A lysine on one strand of this bacterial thioesterase lies at the heart of the site, with an aspartate nearby and two leucines offering nonpolar surface. The binder is a nanobody that reaches this patch with all three of its binding loops, CDR1, CDR2 and CDR3. All structures and binding effects here are computed predictions that only experiments could confirm.

Target sequence: MISYDFHFKVYYKDVDQMGIVYYTRYFEMFEMARTELLNNIGIKVTDVEKNGIFLPVVSASCDYKKTASFEQELLIKTSISTLPKARLNIEYSVHLKKDLSLIASGITRHGFVDKNGKPNKPPAFLLNILNTFFDKDKETI

Starting nanobody: QLQLVESGGGLVQAGGSMRLSCAASRNVRHYMVGWHRQAPGKQRELVAKILSDITVYADSVKGRFTISRDNTKNTVYLQMNSLKVEDTAVYYCAATFEITLRDYWGQGTQVTVSS

In silico complex, binder last:
């Protein structure tokens, strides 16, 4: 499993009239967090696109557990638990840093398509990078 | 299946120190891992938990107990200092993967603090 910790502070632009984070903002947090996860493992989305493969979001979901408000600090744990076949699936958990309470959880599913939108296999270089991290998670005591 | 095995419990004098270990059967760096305890006749309570580099403690143990993680050994520790008789309990290691909400529990280790 591959994971990255993204730190986020809630600002006024993120909250609604009631002072709580508006529900759509979590999807923007997911996008920032997955971009940093991929960068951290040496994958730039623009490099994947230069190889002729695009990663459209084909589905996105978020389950809301608790509210977050202005100036709260959040930990967004972003992970890839499975090697992609037809889809790259990315998982998210959003925690309040103060007490680690779960604020929200989510999943995004990404297709692999060529420039014409035709389904394609994940690029070999992407799979090779991902594989190096999955082998580390098999270590036992 | 994730397995958790606690060790390091035993008898200790009040004011002493002890370190508990929670050995995991696989890497738990992506889990929320915590220590809970249950004293005789009492409800099980959270002692400490860790997710990534963030730690949270029960008020009764702040400043005395430290949770830490060694991902190279798949082990989570509870360092217990300045032990009191009221710290006597069975200590359980627990891990939660927040995406699936699955909980995994060890079988516990006895800690007995004598005066």
């Amino acid at each position: 499993m591959i994971s990255y910790d993204f730190h986020f502070k809630v600002y006024y632009k993120d909250v609604d009239q009631m002072g709580i984070v508006y529900y759509t903002r979590y999807f923007e947090m997911f996008e920032m967090a997955r971009t940093e996860l991929l960068n951290n493992i040496g994958i730039k989305v623009t490099d994947v696109e230069k190889n002729g493969i695009f990663l459209p979001v084909v589905s996105a979901s978020c389950d809301y557990k608790k509210t977050a408000s202005f100036e709260q600090e959040l930990l967004i744990k972003t992970s890839i638990s499975t090697l992609p076949k037809a889809r790259l699936n990315i998982e998210y958990s959003v925690h309040l840093k103060k007490d680690l309470s779960l604020i929200a959880s989510g999943i995004t599913r990404h297709g692999f398509v060529d420039k014409n939108g035709k389904p394609n296999k994940p690029p070999a270089f992407l799979l090779n990078i991902l594989n190096t991290f999955f082998d580390k998670d098999k270590e036992t005591i | 299946q994730l397995q958790l095995v606690e060790s390091g419990g035993g008898l200790v004098q009040a004011g002493g120190s002890m370190r508990l270990s929670c050995a995991a059967s696989r890497n738990v760096r992506h889990y929320m891992v915590g220590w809970h305890r249950q004293a005789p006749g009492k409800q099980r309570e959270l002692v400490a938990k860790i997710l990534s580099d963030i730690t949270v403690y029960a008020d009764s143990v702040k400043g005395r107990f430290t949770i830490s993680r060694d991902n190279t050994k798949n082990t989570v520790y509870l360092q217990m200092n300045s032990l009191k008789v009221e710290d006597t309990a069975v200590y359980y290691c627990a891990a939660t993967f927040e995406i699936t909400l699955r909980d995994y529990w060890g079988q516990g280790t006895q800690v007995t603090v004598s005066s």

Numbering runs sequentially along each chain, without an antibody scheme. Each mutant is made from, and compared with, the working design, meaning the best so far.

## Mutant 1: F97Y

Phe97 in CDR3 rests against the target's Met1. With tyrosine there, the mutant scores above the start and becomes the working design. The ring still touches Met1, and a new hydrogen bond to target Glu91 probably explains the gain.

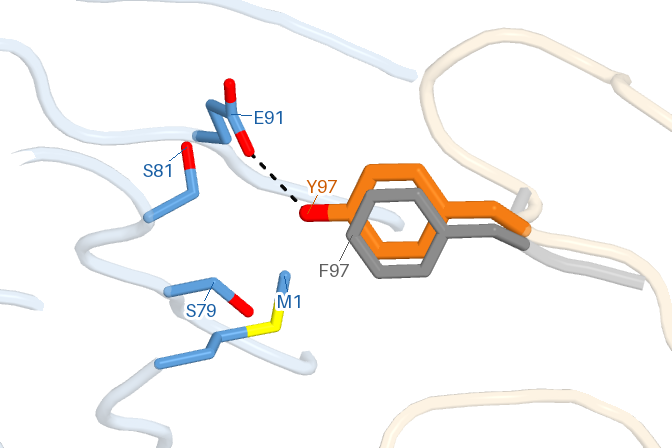
F97Y near target Met1, Ser79 and Glu91, with the old side chain gray, the new one orange and target residues blue. Only one of the repeated predictions is pictured each time, with dashes for its possible hydrogen bonds; some don't hold up in repeat predictions, and the text doesn't count them.

## Mutant 2: I50W/S52V/I54F

In CDR2, Ile50 grazes target Leu100, Ser52 hydrogen-bonds to target Asp5 and Lys77, and Ile54 lies against target Leu75, Lys97 and Leu100. This mutant scores far below the working design. It cannot be placed reliably on the target, so lost hydrogen bonds and crowding by two aromatic side chains are only possible causes.

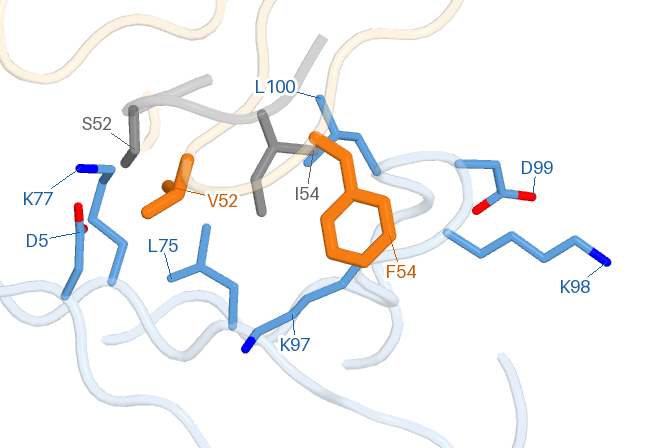
I54F and S52V laid onto the earlier pose, near target Asp5, Leu75, Lys77 and Leu100.

## Mutant 3: H30N/I54L

His30 in CDR1 touches and hydrogen-bonds to target Met1 and Ser3, while Ile54 meets target Leu75, Lys97 and Leu100. The pair scores above the working design and is kept. Asn30 loses the bond to Met1's backbone, retains the one to Ser3 and reaches target Lys77; Leu54 keeps the same neighbours. Elsewhere, binder Tyr97 gains a hydrogen bond to target Ser79, and binder Arg29 loses its salt bridge to target Asp137. Neither mutation can be credited alone.

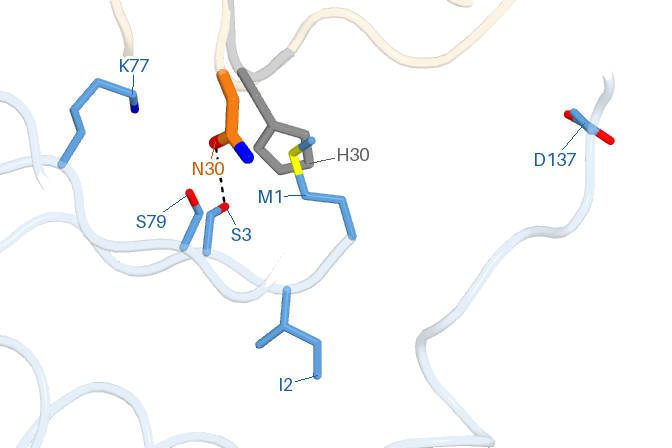
H30N with target Met1, Ser3 and Lys77.

## Mutant 4: L51F

Leu51 in CDR2 nestles among target Leu75, Lys77, His95 and Leu100. Phenylalanine scores about level with it, so leucine stays. The ring meets the same four residues, while binder Tyr97 loses its bond to target Ser79. Extra bulk seems tolerated but unrewarded.

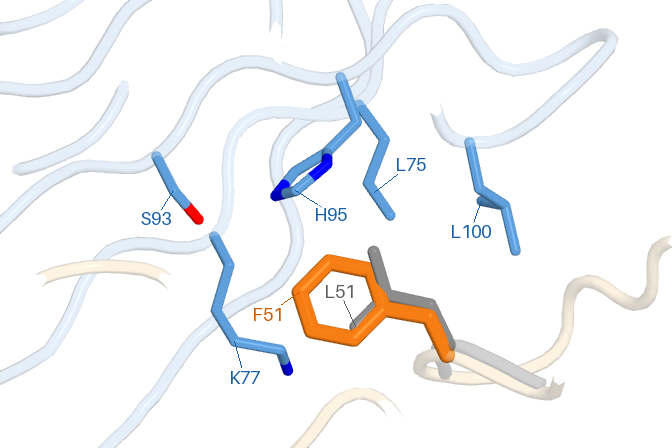
L51F among target Leu75, Lys77, His95 and Leu100.

## Mutant 5: N30I/S52L/L54V

Binder Asn30 hydrogen-bonds to target Ser3, Ser52 to target Asp5 and Lys77, and Leu54 touches target Leu75, Lys97 and Leu100. Replacing all three scores far below the working design. The nanobody shifts: Ile30 bonds to Lys77 through its backbone, Leu52 makes contact without hydrogen bonds, and Val54 keeps its neighbours. Binder Asp53 also comes close to target Asp5, so charge repulsion may compound the loss of polar bonds.

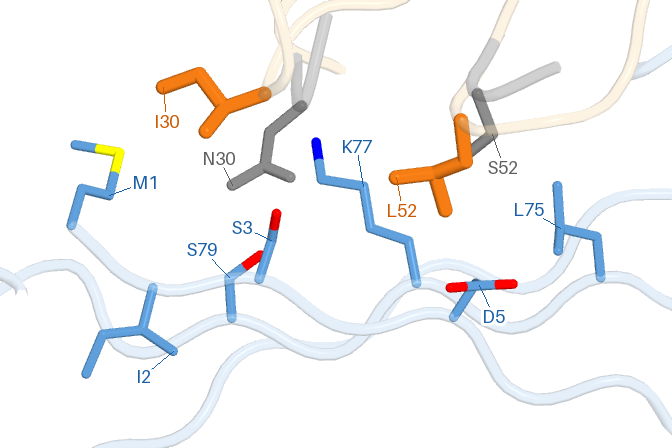
N30I and S52L with target Met1, Ser3, Asp5 and Lys77.

## Mutant 6: S52F/E98N

Binder Ser52 bridges target Asp5 and Lys77, and Glu98 in CDR3 leans on target His95. The result scores far below the working design, and no dependable binding arrangement emerges. A phenyl ring cannot replace serine's hydrogen bonds, though E98N may also contribute.

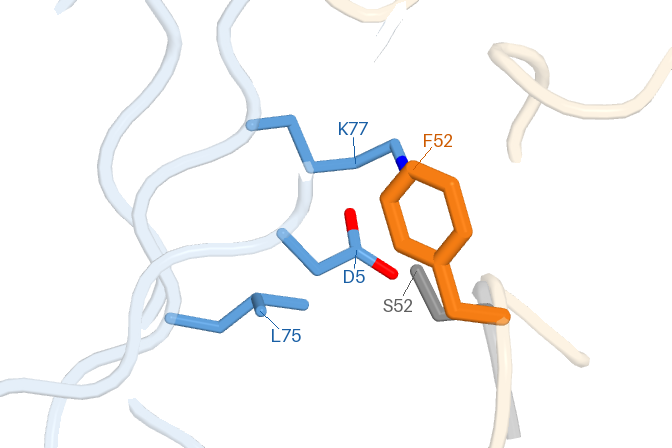
S52F laid onto the earlier pose, beside target Asp5, Leu75 and Lys77.

## Mutant 7: Y97L

Binder Tyr97 touches target Met1 and hydrogen-bonds to target Ser79 and Glu91. Leucine scores below tyrosine and is dropped. It makes no lasting contact, probably because it lacks both the reach and the hydroxyl. Binder Arg29 picks up bonds to target Met1 and Asp137, apparently too little to compensate.

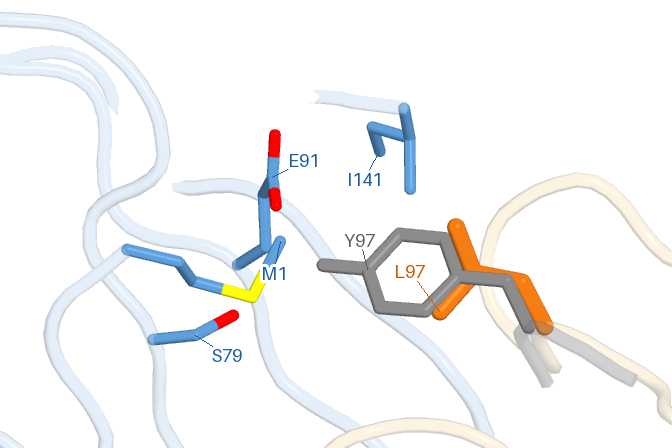
Y97L with target Met1, Ser79 and Glu91.

## Mutant 8: R26S/L54V

Arg26 in CDR1 lies against target Glu139, and Leu54 against target Leu75, Lys97 and Leu100. Shortening both gives a mutant that scores far below the working design. Ser26 has no stable contact and Val54 loses Leu75, although binder Arg29 regains its salt bridge to target Asp137. Lost packing at either position could be responsible.

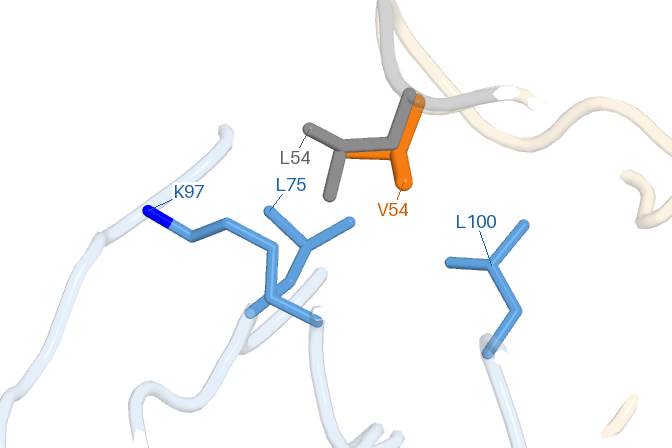
L54V with target Leu75, Lys97 and Leu100.

## Mutant 9: R29I/I99F/D103Q

Arg29 in CDR1 only brushes target Ser3 and Lys77. In CDR3, Ile99 touches target Glu91 and Tyr92, while Asp103 has no consistent partner. This combination scores above the working design, and all three mutations carry forward.

Phe99 spreads across target Lys77, Ser79, Glu91, Tyr92 and Ser93. Ile29 makes a backbone hydrogen bond to Lys77, and Gln103 remains unengaged. Target Ser79 now bonds to binder Asn30 instead of Tyr97, and binder Leu101 meets target Leu102. A flat ring covering the strands is a plausible source of the gain, but its effect is not isolated.

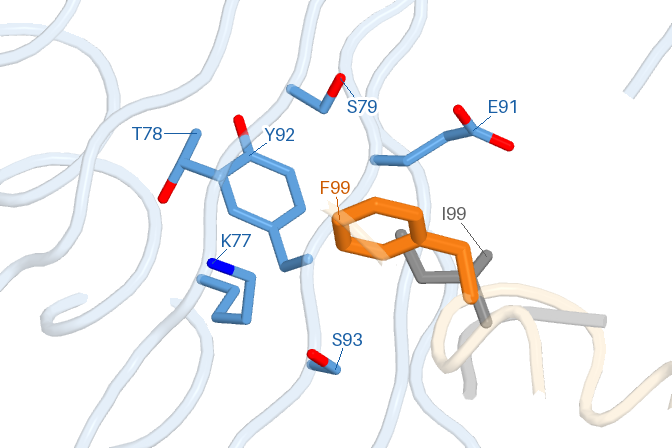
I99F with target Lys77, Ser79, Glu91, Tyr92 and Ser93.

## Mutant 10: R26Y/K49I

Binder Arg26 now touches target Ile141, while Lys49 in CDR2 contacts target Leu100 and hydrogen-bonds to the backbone of target Asp99. Together the mutations score far below the working design. Tyr26 contacts target Thr140 instead, and Ile49 keeps Leu100 but has no amine to bond with Asp99. That missing bond may matter, as may removing two positive charges.

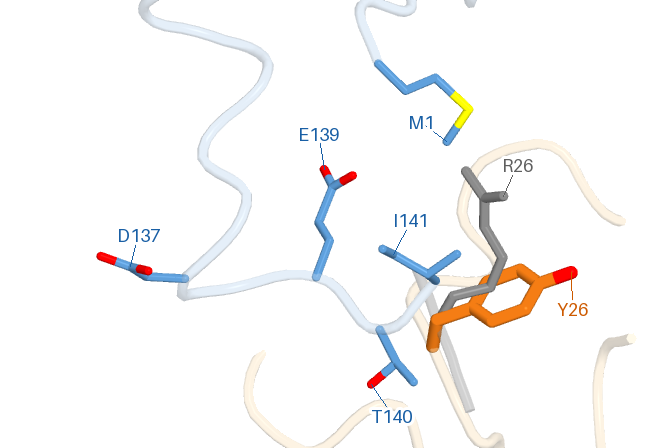
R26Y near target Glu139, Thr140 and Ile141.

## Mutant 11: S52N

Binder Ser52, the partner of target Asp5 and Lys77, changes alone to another polar residue. Asparagine scores far below serine and leaves the nanobody's placement uncertain. Polarity is evidently not enough: the spot probably needs the small size and bonding geometry of serine.

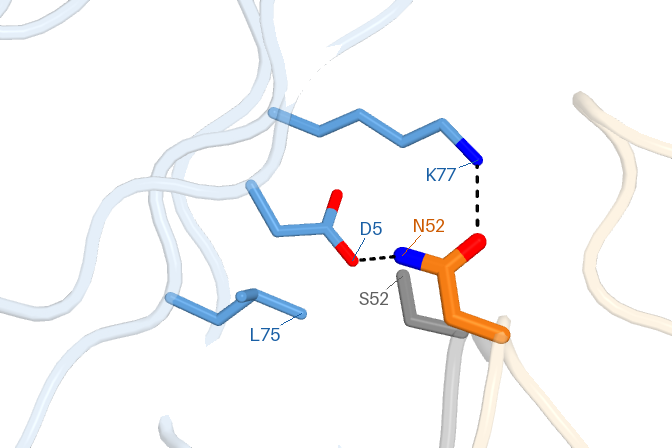
S52N with target Asp5, Leu75 and Lys77.

## Mutant 12: V56K/L101W

Val56 in CDR2 sits against target Asp99 and Leu100, and Leu101 in CDR3 against target Leu102. The mutant scores far below the working design. Lys56 touches Asp99 without forming a salt bridge and loses Leu100, while Trp101 adds target Lys65 and Ser105. Uncovering Leu100 or accommodating the large ring may cost more than the new contacts return.

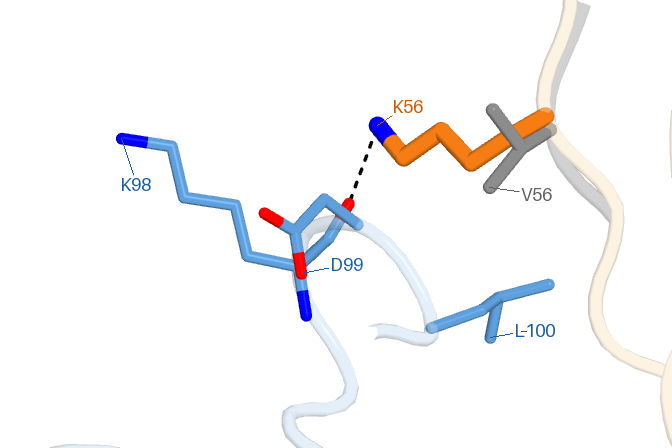
V56K with target Lys98, Asp99 and Leu100.

## Mutant 13: I29W

Binder Ile29 engages target Lys77 through a backbone hydrogen bond. Tryptophan scores above isoleucine and joins the working design. It keeps that bond and adds packing against target Asp5. Binder Asn30 trades its hydrogen bonds with target Ser3 and Ser79 for one with Lys77, and binder Phe99 gains target Thr78. Closer packing around Asp5 and Lys77 is the likely benefit.

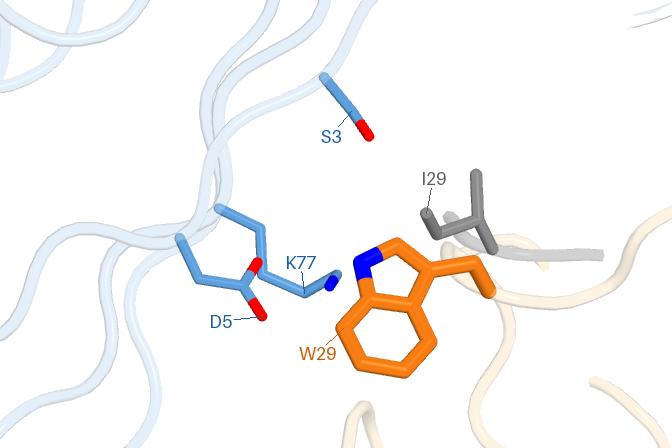
I29W with target Ser3, Asp5 and Lys77.

## Mutant 14: S52N/F99I/Q103T

On the binder, Ser52 bonds to target Asp5 and Lys77, Phe99 covers the strands, and Gln103 has no regular contact. Changing them scores far below the working design, with no trustworthy complex to inspect. S52N was very damaging alone, so little can be learned about the other two mutations.

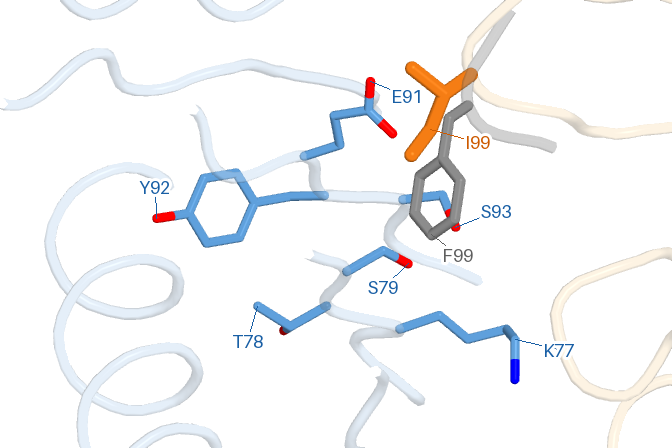
F99I with target Lys77, Thr78, Ser79, Glu91, Tyr92 and Ser93.

## Mutant 15: W29I/M32I

In CDR1, Trp29 contacts target Asp5 and Lys77, and Met32 rests on target Leu100. This pair scores far below the working design. Ile29 touches only target Ser3, Ile32 merely skims target His95 and Leu100, and binder Asn30 lets go of Lys77. Undoing I29W probably explains some of the drop, and the shorter, branched Ile32 may add to it.

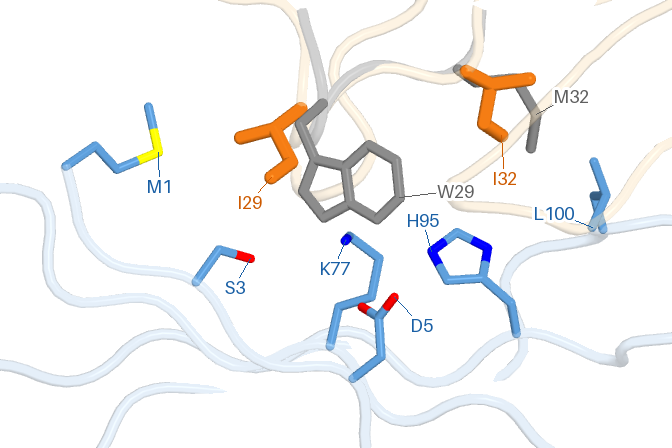
W29I and M32I with target Ser3, Asp5, Lys77, His95 and Leu100.

## The final design

Mutant 13 is the best overall. It carries R29W/H30N/I54L/F97Y/I99F/D103Q, scores far above the start and has a confidently predicted interface.

Final sequence: QLQLVESGGGLVQAGGSMRLSCAASRNVWNYMVGWHRQAPGKQRELVAKILSDLTVYADSVKGRFTISRDNTKNTVYLQMNSLKVEDTAVYYCAATYEFTLRQYWGQGTQVTVSS

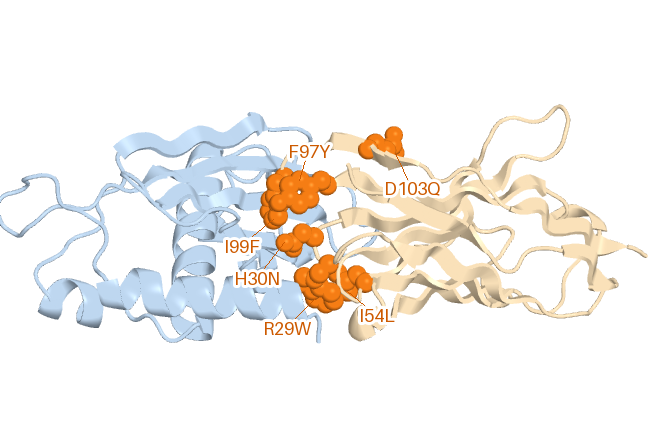
The final complex, with the target pale blue, the binder pale orange and side chains that differ from the start as orange spheres.

## What this target wants

The predictions favor a binder that surrounds target Lys77 with hydrogen bonds, here from Ser52, Asn30 and the backbone of Trp29. Ser52, which also bonds to target Asp5, looks especially intolerant: every mutant replacing it scores far lower, although only asparagine is tested alone.

They also favor aromatic side chains along the target's strands. Single mutations support tryptophan at binder position 29 and tyrosine at 97, though Tyr97 retains only its contact with target Met1 in the final model. Support for Phe99 comes from a combined change.

Around target Leu75 and Leu100, the preferred designs keep nonpolar packing from binder Met32, Leu51, Leu54 and Val56, with Lys49 bonding to the backbone of target Asp99. Position 51 also accepts phenylalanine. For predicted binding, avoid enlarging Ser52 or trading Tyr97 for leucine. On the weaker evidence of combined mutations, also avoid shortening binder residues 32 and 54, removing the amine at 49 or placing a charge at 56.